# Supplementary Note: Sequential Edits to an Antibody Fv Against Ribonuclease VapC

Target, ribonuclease VapC from Methylobacterium: MIVVDTSAFVAILAEEPEATIFSELLSLAGRRVMSAGTYLECAIVAAGRFGGGVDLDRWLERRSIEVLPVDHALARRAADAFARYGKGRHPAALNFGDCFAYALATALDAPLLFKGEDFARTDVARAGP

Starting binder, an antibody Fv (H: heavy chain, L: light chain, each numbered sequentially): VH: QVQLQESGPGLVAPSQSLSITCTVSGFDDYFPVINWVRQPPGKGLEWLGMIYYDGSTDYNSALKSRLSISKDNSKSQVFLKMNSLHTDDTARYYCARSKRGALDYWGQGTTLTVSS VL: DIVLTQSPASLSASVGETVTITCRASGNVYNFLAWYQQKQGKSPQLLVYSVSNLADGVPSRFSGSGSGTQYSLKINSLQPEDFGSYYCQHNYFDTRTFGGGTKLEIK

A model of the two together, with the target as the first chain:
């Protein structure tokens, strides 16, 4: 099982240097998931950065990425993640969207696919190098 | 503190089915990711499978056709079911919680003997 | 599936010696490797997670190292309570696999 963060979505969509290794890691996992909170962040980024030229549901379907609901328990876990690792509270500086990705990954005990330094300063398991 | 307790039938005849229960307590927000591991007498550890909080499962590929893991959230229980038992299935069966990819809490285990 | 080959299968050593147990993976486990100790008649106990992080309460004479497909557990200044069996395990993605184990006997 692998959990997908928005930063991984952007890296693949924008064909950043990490895109090839991220696509390989997605194919190695038996299940690929993101939270509905991460989905919303991806949709906002796609509209703002890529001009609405991305059909997000089709992009996810082609990669067999499931979207899992944010229930009250996941939202509480995300709130606890912000209290521990959030912007202004910890060097990891997790923002609103990051907390959903962190919460889902730790609830599934699954590695998170991400780019950048923020999650690397948390106890979340990192997918890949 | 998470606590895990296995219970099972102890003795089962060959070709029959096994059901072992793991009772889980002391967890906070989500039901923990629970793994099943067995150890035949005098032998090593063998991972059988796991169940995630959402009820999805992963299995040892060699045993997948005979295994089923399920849970009942209202009873805080995880079930290991195994069909078509052989004498080689004689082992101590453990449930264990995974956290940070490792099995950090283990039950005491329960012994299953498969004998005619 | 990833296969873990653990060596040696058994080891005898004296108190105060340093011992090393190795675990070779048939493919990359991306540093998702754990070590367990099992004393006779007891449940396994986590020693090391993510290659090199000691679990709570584990003495600092234990250390894990490695990357890629090659991993080791080192026990410095062996104590009488360290005898038992040791298992490596990968825990990346969908499956978990244990190594065959190493039985450590005190001379």
């Amino acid at each position: 099982m692998i959990v997908v963060d928005t930063s991984a979505f952007v890296a693949i969509l924008a064909e950043e240097p990490e895109a090839t290794i991220f696509s390989e890691l997605l194919s190695l996992a038996g299940r690929r998931v993101m939270s509905a909170g991460t989905y919303l962040e991806c949709a906002i980024v796609a509209a703002g950065r890529f001009g609405g030229g991305v059909d997000l549901d089709r992009w996810l379907e082609r990669r067999s990425i499931e979207v899992l609901p944010v229930d009250h328990a996941l939202a509480r876990r995300a709130a606890d993640a912000f209290a521990r690792y959030g912007k202004g509270r910890h060097p990891a500086a997790l923002n609103f969207g990051d907390c959903f990705a962190y919460a889902l990954a730790t609830a599934l005990d699954a590695p998170l696919l991400f780019k950048g330094e923020d999650f690397a300063r948390t106890d979340v398991a990192r997918a890949g190098p | 503190q998470v606590q895990l307790q296995e219970s099972g039938p102890g003795l089962v005849a060959p070709s029959q089915s096994l059901s072992i229960t793991c009772t889980v307590s002391g967890f906070d927000d989500y039901f923990p990711v629970i793994n099943w591991v067995r150890q035949p007498p005098g032998k090593g550890l063998e991972w059988l499978g796991m169940i995630y909080y959402d009820g999805s499962t992963d299995y040892n590929s060699a045993l997948k056709s005979r295994l089923s893991i399920s849970k009942d959230n209202s009873k805080s229980q995880v079930f290991l079911k195994m069909n078509s038992l052989h004498t080689d299935d004689t082992a101590r069966y453990y449930c264990a919680r995974s956290k940070r990819g490792a099995l950090d809490y283990w039950g005491q285990g329960t012994t299953l003997t498969v004998s005619s | 599936d990833i296969v873990l080959t653990q060596s040696p299968a058994s080891l005898s050593a004296s108190v105060g010696e340093t011992v090393t147990i190795t675990c070779r993976a048939s493919g990359n486990v991306y540093n998702f490797l754990a070590w367990y100790q099992q004393k006779q008649g007891k449940s396994p106990q986590l020693l090391v997670y993510s290659v090199s992080n000691l679990a709570d309460g584990v003495p600092s004479r234990f250390s894990g190292s490695g990357s890629g497909t090659q991993y080791s557990l080192k026990i410095n200044s062996l104590q009488p309570e360290d005898f038992g069996s040791y298992y490596c395990q990968h825990n990346y993605f969908d499956t978990r696999t244990f190594g065959g184990g190493t039985k450590l006997e005190i001379k």

The structures and the binding effects described here are all computed by structure prediction; none is measured, so each is best read as a reasonable guess.

## Round 1. H:Y52N

Consider H:Y52N, which is predicted to worsen binding by a wide margin. H:Tyr52, in CDR-H2, packs against the target's Met1 and Leu108. The position of H:Asn52 is not predicted with confidence, so its own contacts cannot be read. A likely reason is that a small polar amide is a poor substitute for an aromatic ring beside two greasy side chains. The running best remains the starting design.

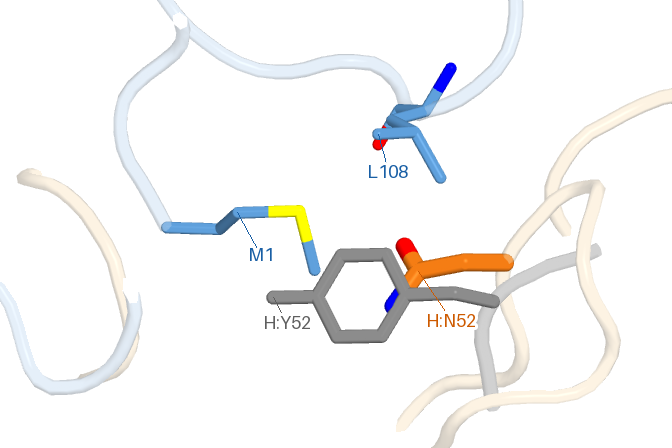
H:Y52N near target Met1 and Leu108, with the old side chain in gray, the new one in orange and target residues in blue. Throughout, dashed lines are the polar contacts of just the one model drawn; the text follows the consensus of the predictions, so the two can differ.

## Round 2. L:Y30T

Variant L:Y30T; predicted verdict: neutral for binding. L:Tyr30, in CDR-L1, packs on target Leu25 and Gly128, while the shorter L:Thr30 makes no lasting contact with the target. Losing this packing seems to cost little in this design, perhaps because it contributes little here. The edit is not carried forward.

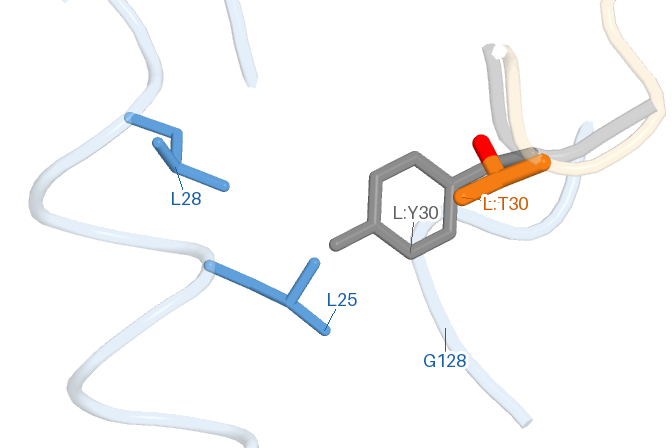
L:Y30T, shown with target Leu25, Leu28 and Gly128.

## Round 3. H:S98W/G101L

The interface with the target after H:S98W/G101L is predicted to be much less stable. Both residues lie in CDR-H3 and meet target Asp109: H:Ser98 hydrogen-bonds to it, and H:Gly101 does so through its backbone. Neither new side chain is placed reliably. Two bulky, greasy groups probably suit an acidic residue badly, but the round cannot say which edit does the harm. The starting design stays the running best.

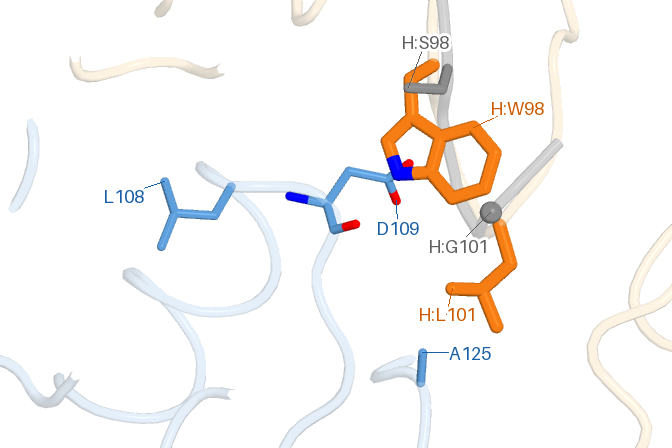
H:S98W/G101L laid onto the earlier design's pose, with target Leu108, Asp109 and Ala125.

## Round 4. H:S98D

Consider H:S98D, which is predicted to worsen binding by a wide margin. Here the CDR-H3 serine that hydrogen-bonds to target Asp109 becomes an acid, and its new position is uncertain. The plausible cause is charge: two negative side chains repel each other where a neutral hydroxyl had been welcome. The edit is dropped.

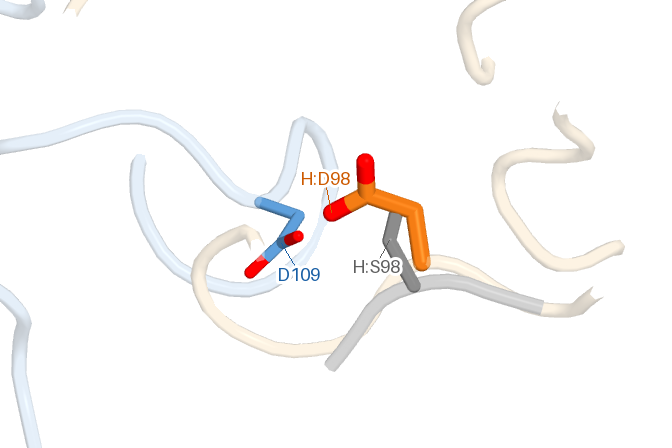
H:S98D laid onto the earlier design's pose, with target Asp109.

## Round 5. L:R96D

Variant L:R96D; predicted verdict: strongly destabilizing for binding. L:Arg96, in CDR-L3, only grazes target Asp109, and L:Asp96 has no lasting contact at all. H:Lys99 gains a backbone hydrogen bond to Asp109, which evidently does not compensate. Replacing a positive charge with a negative one near this acidic residue is the likely problem. The running best is unchanged.

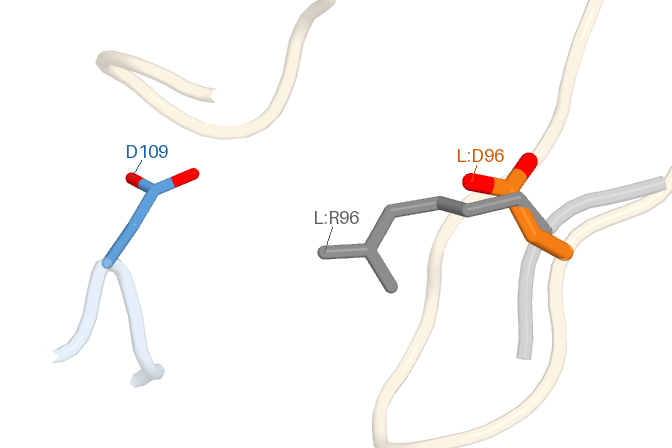
L:R96D, shown with target Asp109.

## Round 6. H:R100D/L:F93D

The interface with the target after H:R100D/L:F93D is predicted to be much less stable. H:Arg100, in CDR-H3, gives a backbone hydrogen bond to target Asp109. L:Phe93, in CDR-L3, packs among Ile2, Leu28, Ala29 and Pro111. Both new aspartates are placed without confidence. A charged group is a poor fit for the greasy surroundings of L:Phe93, although the two edits are not separated. Neither is kept.

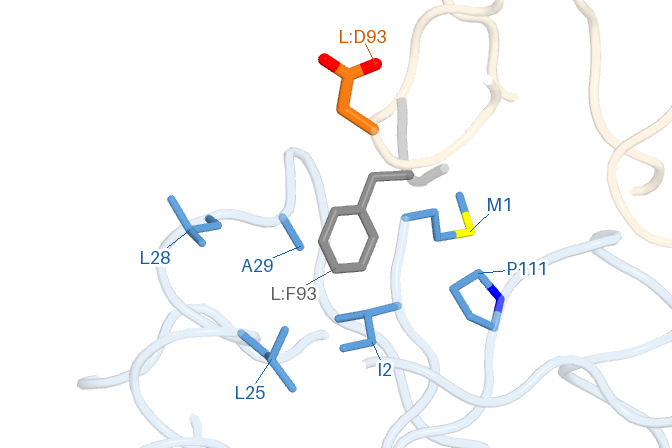
The L:F93D part of the double edit, with target Met1, Ile2, Leu25, Leu28, Ala29 and Pro111.

## Round 7. H:G101Q

Consider H:G101Q, which is predicted to improve binding clearly. H:Gly101, in CDR-H3, has only its backbone hydrogen bond to target Asp109. H:Gln101 keeps that bond, and its side chain adds others to Asp109, one of them to the target's backbone, while also packing on Asp109 and Ala125. H:Lys99 gains a backbone hydrogen bond to Asp109, and H:Val33 stops packing there. A neutral, polar amide probably suits this acidic residue. H:G101Q is carried forward as the running best.

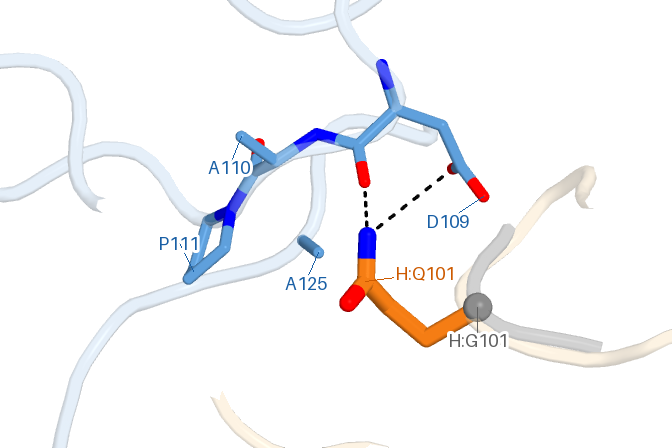
H:G101Q, shown with target Asp109, Ala110, Pro111 and Ala125.

## Round 8. H:Y53F

Variant H:Y53F; predicted verdict: neutral for binding. H:Tyr53, in CDR-H2, packs on target Leu104, Ala107 and Leu108, and H:Phe53 packs on the same three. The edit removes only a hydroxyl, which has no target contact here, so the ring presumably does the work. The running best keeps H:Tyr53.

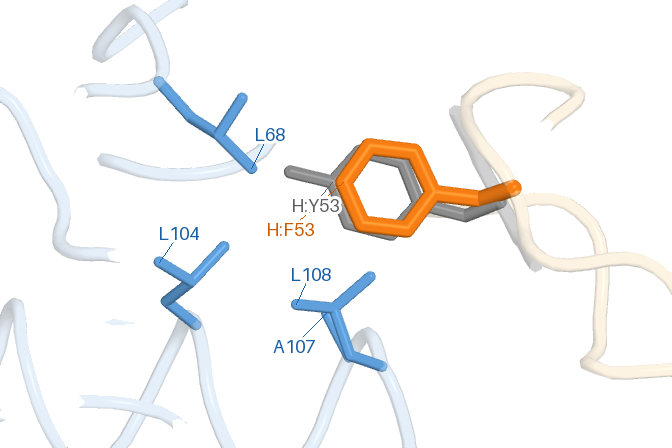
H:Y53F, shown with target Leu68, Leu104, Ala107 and Leu108.

## Round 9. H:Y52G/D54K

The interface with the target after H:Y52G/D54K is predicted to be much less stable. In CDR-H2, H:Tyr52 packs on target Met1 and Leu108, and H:Asp54 forms a salt bridge with Arg31. H:Gly52 has no lasting contact, while H:Lys54 pairs with Asp71 instead. Nearby, H:Asp29 loses its salt bridge with Arg77, and H:Tyr30 exchanges its hydrogen bond to Asp71 for one to Asp80. Loss of the ring at 52 may matter most, as glycine offers nothing to pack, but the edits are not tested apart. Neither is carried forward.

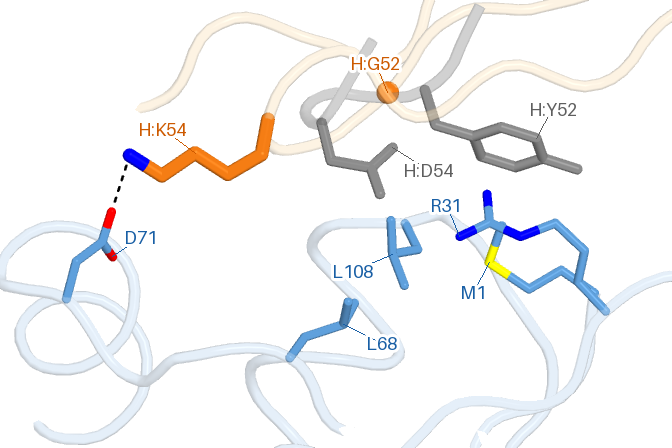
H:Y52G/D54K, shown with target Met1, Arg31, Leu68, Asp71 and Leu108.

## Round 10. L:F32L/Y92F

Consider L:F32L/Y92F, which is predicted to improve binding clearly. In the running best, L:Phe32 of CDR-L1 packs on target Pro111, and L:Leu32 still does. L:Tyr92 of CDR-L3 merely brushes Leu25, whereas L:Phe92 packs on Leu28. L:Phe93 also gains a backbone-to-backbone hydrogen bond with Met1, though H:Gln101 no longer packs on Asp109. Losing a polar hydroxyl at 92 may suit greasy Leu28, but the pair shares the credit. Both edits join H:G101Q in the running best.

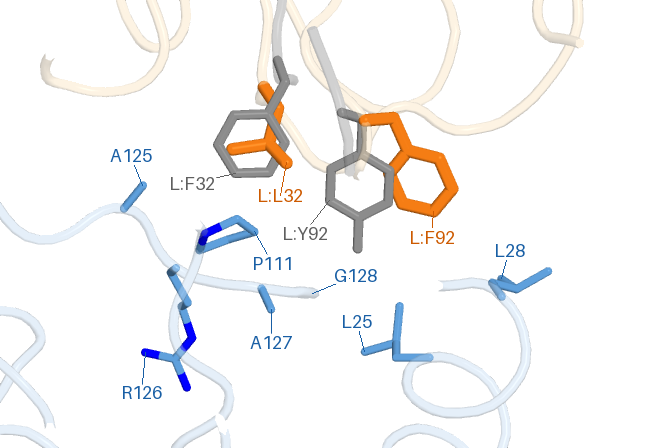
L:F32L/Y92F, shown with target Leu25, Leu28, Pro111, Ala125, Arg126, Ala127 and Gly128.

## Round 11. L:Y30S

Variant L:Y30S; predicted verdict: destabilizing for binding. L:Tyr30, in CDR-L1, now packs on target Leu25, Gly128 and Pro129; L:Ser30 retains only Gly128. H:Gln101 regains its packing on Asp109, without rescuing the design. Serine is probably too small to cover the same greasy surface. L:Tyr30 stays.

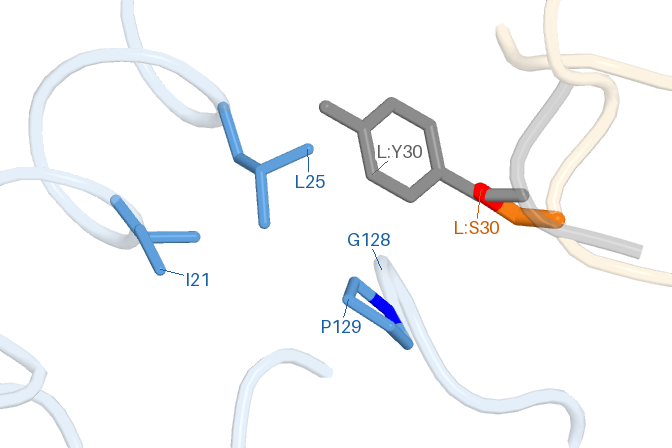
L:Y30S, shown with target Ile21, Leu25, Gly128 and Pro129.

## Round 12. L:Y30G

The interface with the target after L:Y30G is predicted to be less stable. L:Tyr30's packing on target Leu25, Gly128 and Pro129 shrinks to a light touch on Arg126 and Gly128. The backbone bond between L:Phe93 and Met1 also disappears, while H:Val33 gains packing on Asp109. With no side chain, glycine presumably leaves this surface uncovered. The running best is unchanged.

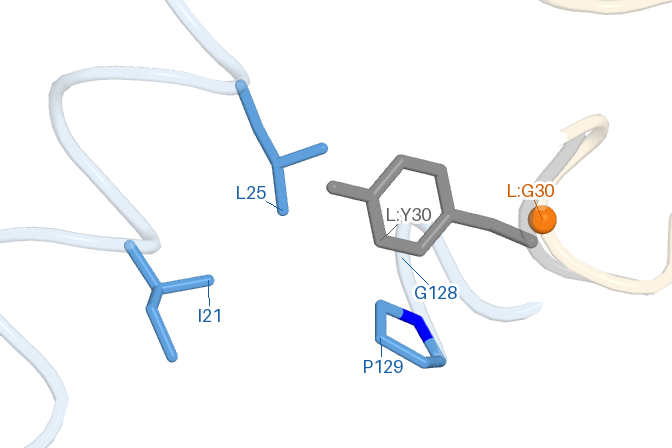
L:Y30G, shown with target Ile21, Leu25, Gly128 and Pro129.

## Round 13. H:D54S/A102G

Consider H:D54S/A102G, which is predicted to leave binding about as it was. H:Asp54, in CDR-H2, loses its salt bridge with target Arg31, and H:Ser54 just reaches Leu108. In CDR-H3, residue 102 skims Asp109 before and after. H:Asp58 takes up a salt bridge with Arg31, joined by a backbone hydrogen bond from H:Thr57, and H:Ser56 now packs on that arginine rather than hydrogen-bonding to it. This replacement acid may explain the balance. The edits are not adopted.

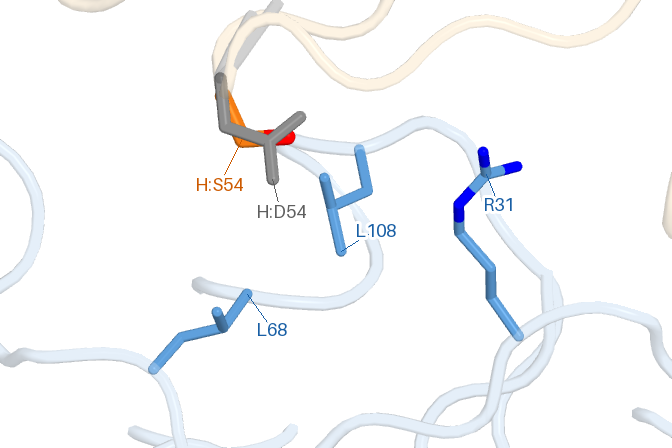
The H:D54S part of the double edit, with target Arg31, Leu68 and Leu108.

## Round 14. H:D29T/D58N

Variant H:D29T/D58N; predicted verdict: neutral for binding. H:Asp29, in CDR-H1, has a salt bridge with target Arg77; H:Thr29 hydrogen-bonds to Arg77 and packs on Arg76. Residue 58, in CDR-H2, has no lasting contact in either form. H:Asp28 gains a salt bridge with Arg76 but lies near the like-charged Asp80. The new polar contacts plausibly offset the lost charge pair. The running best stands.

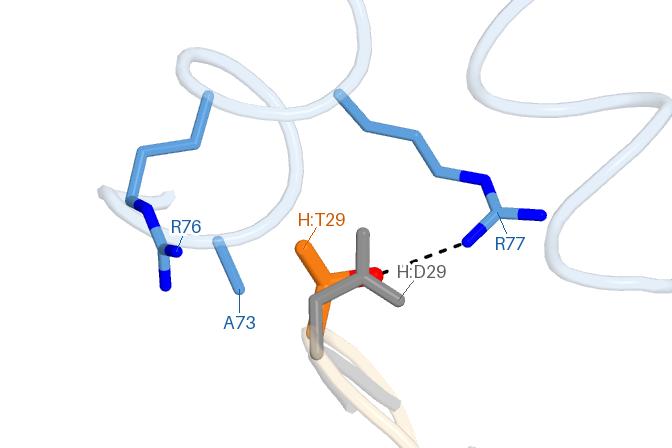
The H:D29T part of the double edit, with target Ala73, Arg76 and Arg77.

## Round 15. H:D58L/L:Y30K

The interface with the target after H:D58L/L:Y30K is predicted to be much less stable. Residue H:58 again lacks lasting contact before and after. L:Tyr30 packs on target Leu25, Gly128 and Pro129, but L:Lys30 scarcely meets Leu25. Packing by L:Leu32 on Pro111 and by L:Phe92 on Leu28 is lost as well, as is the L:Phe93 backbone bond with Met1. A charged lysine likely suits this greasy patch poorly, though the edits came together. Neither is retained.

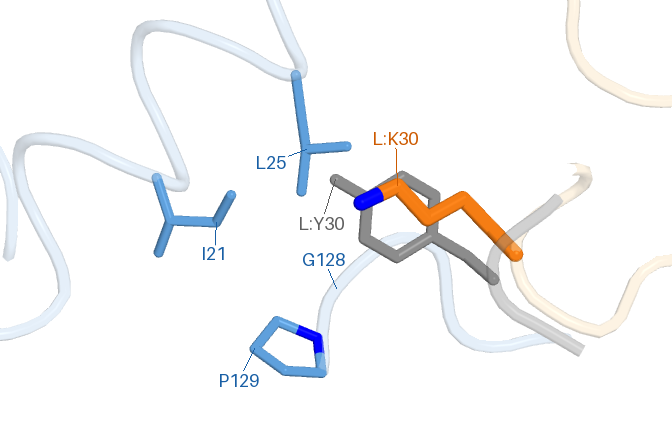
The L:Y30K part of the double edit, with target Ile21, Leu25, Gly128 and Pro129.

## Round 16. H:Y52L

Consider H:Y52L, which is predicted to worsen binding by a wide margin. H:Leu52 packs on target Met1 and Leu108, just as H:Tyr52 does, so its own contacts do not explain the result. Elsewhere, H:Val33 gains packing on Asp109 and L:Phe93 loses its backbone bond with Met1. The aromatic ring may offer something that greasiness alone does not. The edit is rejected.

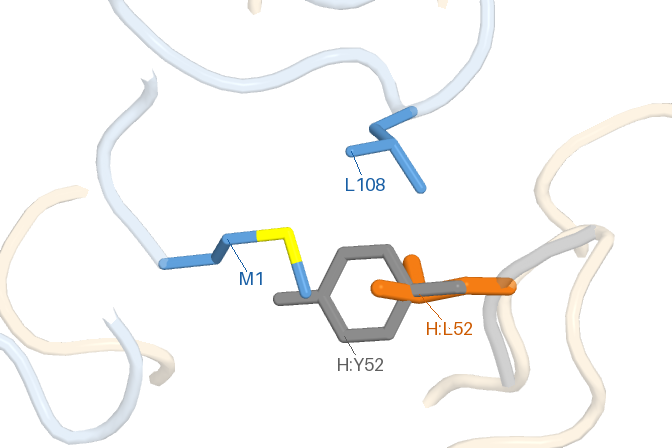
H:Y52L, shown with target Met1 and Leu108.

## Final design

The overall best is the starting design plus H:G101Q and L:F32L/Y92F, and it is predicted to bind far better than the start.

Final binder: VH: QVQLQESGPGLVAPSQSLSITCTVSGFDDYFPVINWVRQPPGKGLEWLGMIYYDGSTDYNSALKSRLSISKDNSKSQVFLKMNSLHTDDTARYYCARSKRQALDYWGQGTTLTVSS VL: DIVLTQSPASLSASVGETVTITCRASGNVYNLLAWYQQKQGKSPQLLVYSVSNLADGVPSRFSGSGSGTQYSLKINSLQPEDFGSYYCQHNFFDTRTFGGGTKLEIK

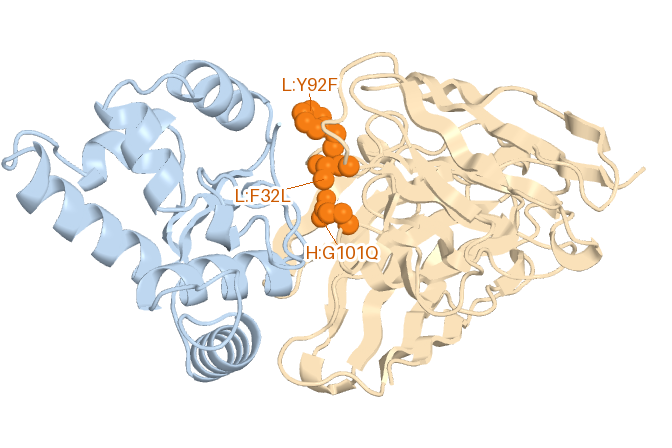
The whole final complex, with the target in pale blue, the binder in pale orange and the side chains changed from the start as orange spheres.

## What this target wants from a binder

The predictions favor an aromatic anchor at H:52, against Met1 and Leu108. Asparagine and leucine each fail there alone, and glycine fails alongside another edit. At H:53 a ring over Leu104, Ala107 and Leu108 is enough, with or without its hydroxyl.

Around Asp109, they favor neutral, polar side chains that can hydrogen-bond: serine at H:98 and glutamine at H:101. Added acid is best avoided here, as at H:98 and L:96. Large greasy groups at H:98 and H:101 also look unwise, though they were tried only together.

On the light chain, the predictions favor greasy contact with Leu25, Leu28 and Pro111, through leucine at L:32 and phenylalanine at L:92 and L:93. The first two were tested only as a pair, and the case against acid at L:93 rests on a double edit. Tyrosine at L:30 is worth keeping in the final design, where serine and glycine do worse; threonine was neutral, but only in the starting design. Lysine there looks risky, with the doubt of a paired edit.

The arginines at the heavy chain's edge, Arg31 and Arg77, welcome acidic or polar partners but seem forgiving. Changes at H:29 and H:54 can be neutral when neighboring residues make up the contacts, so these positions offer more freedom than the aromatic anchor or the surroundings of Asp109.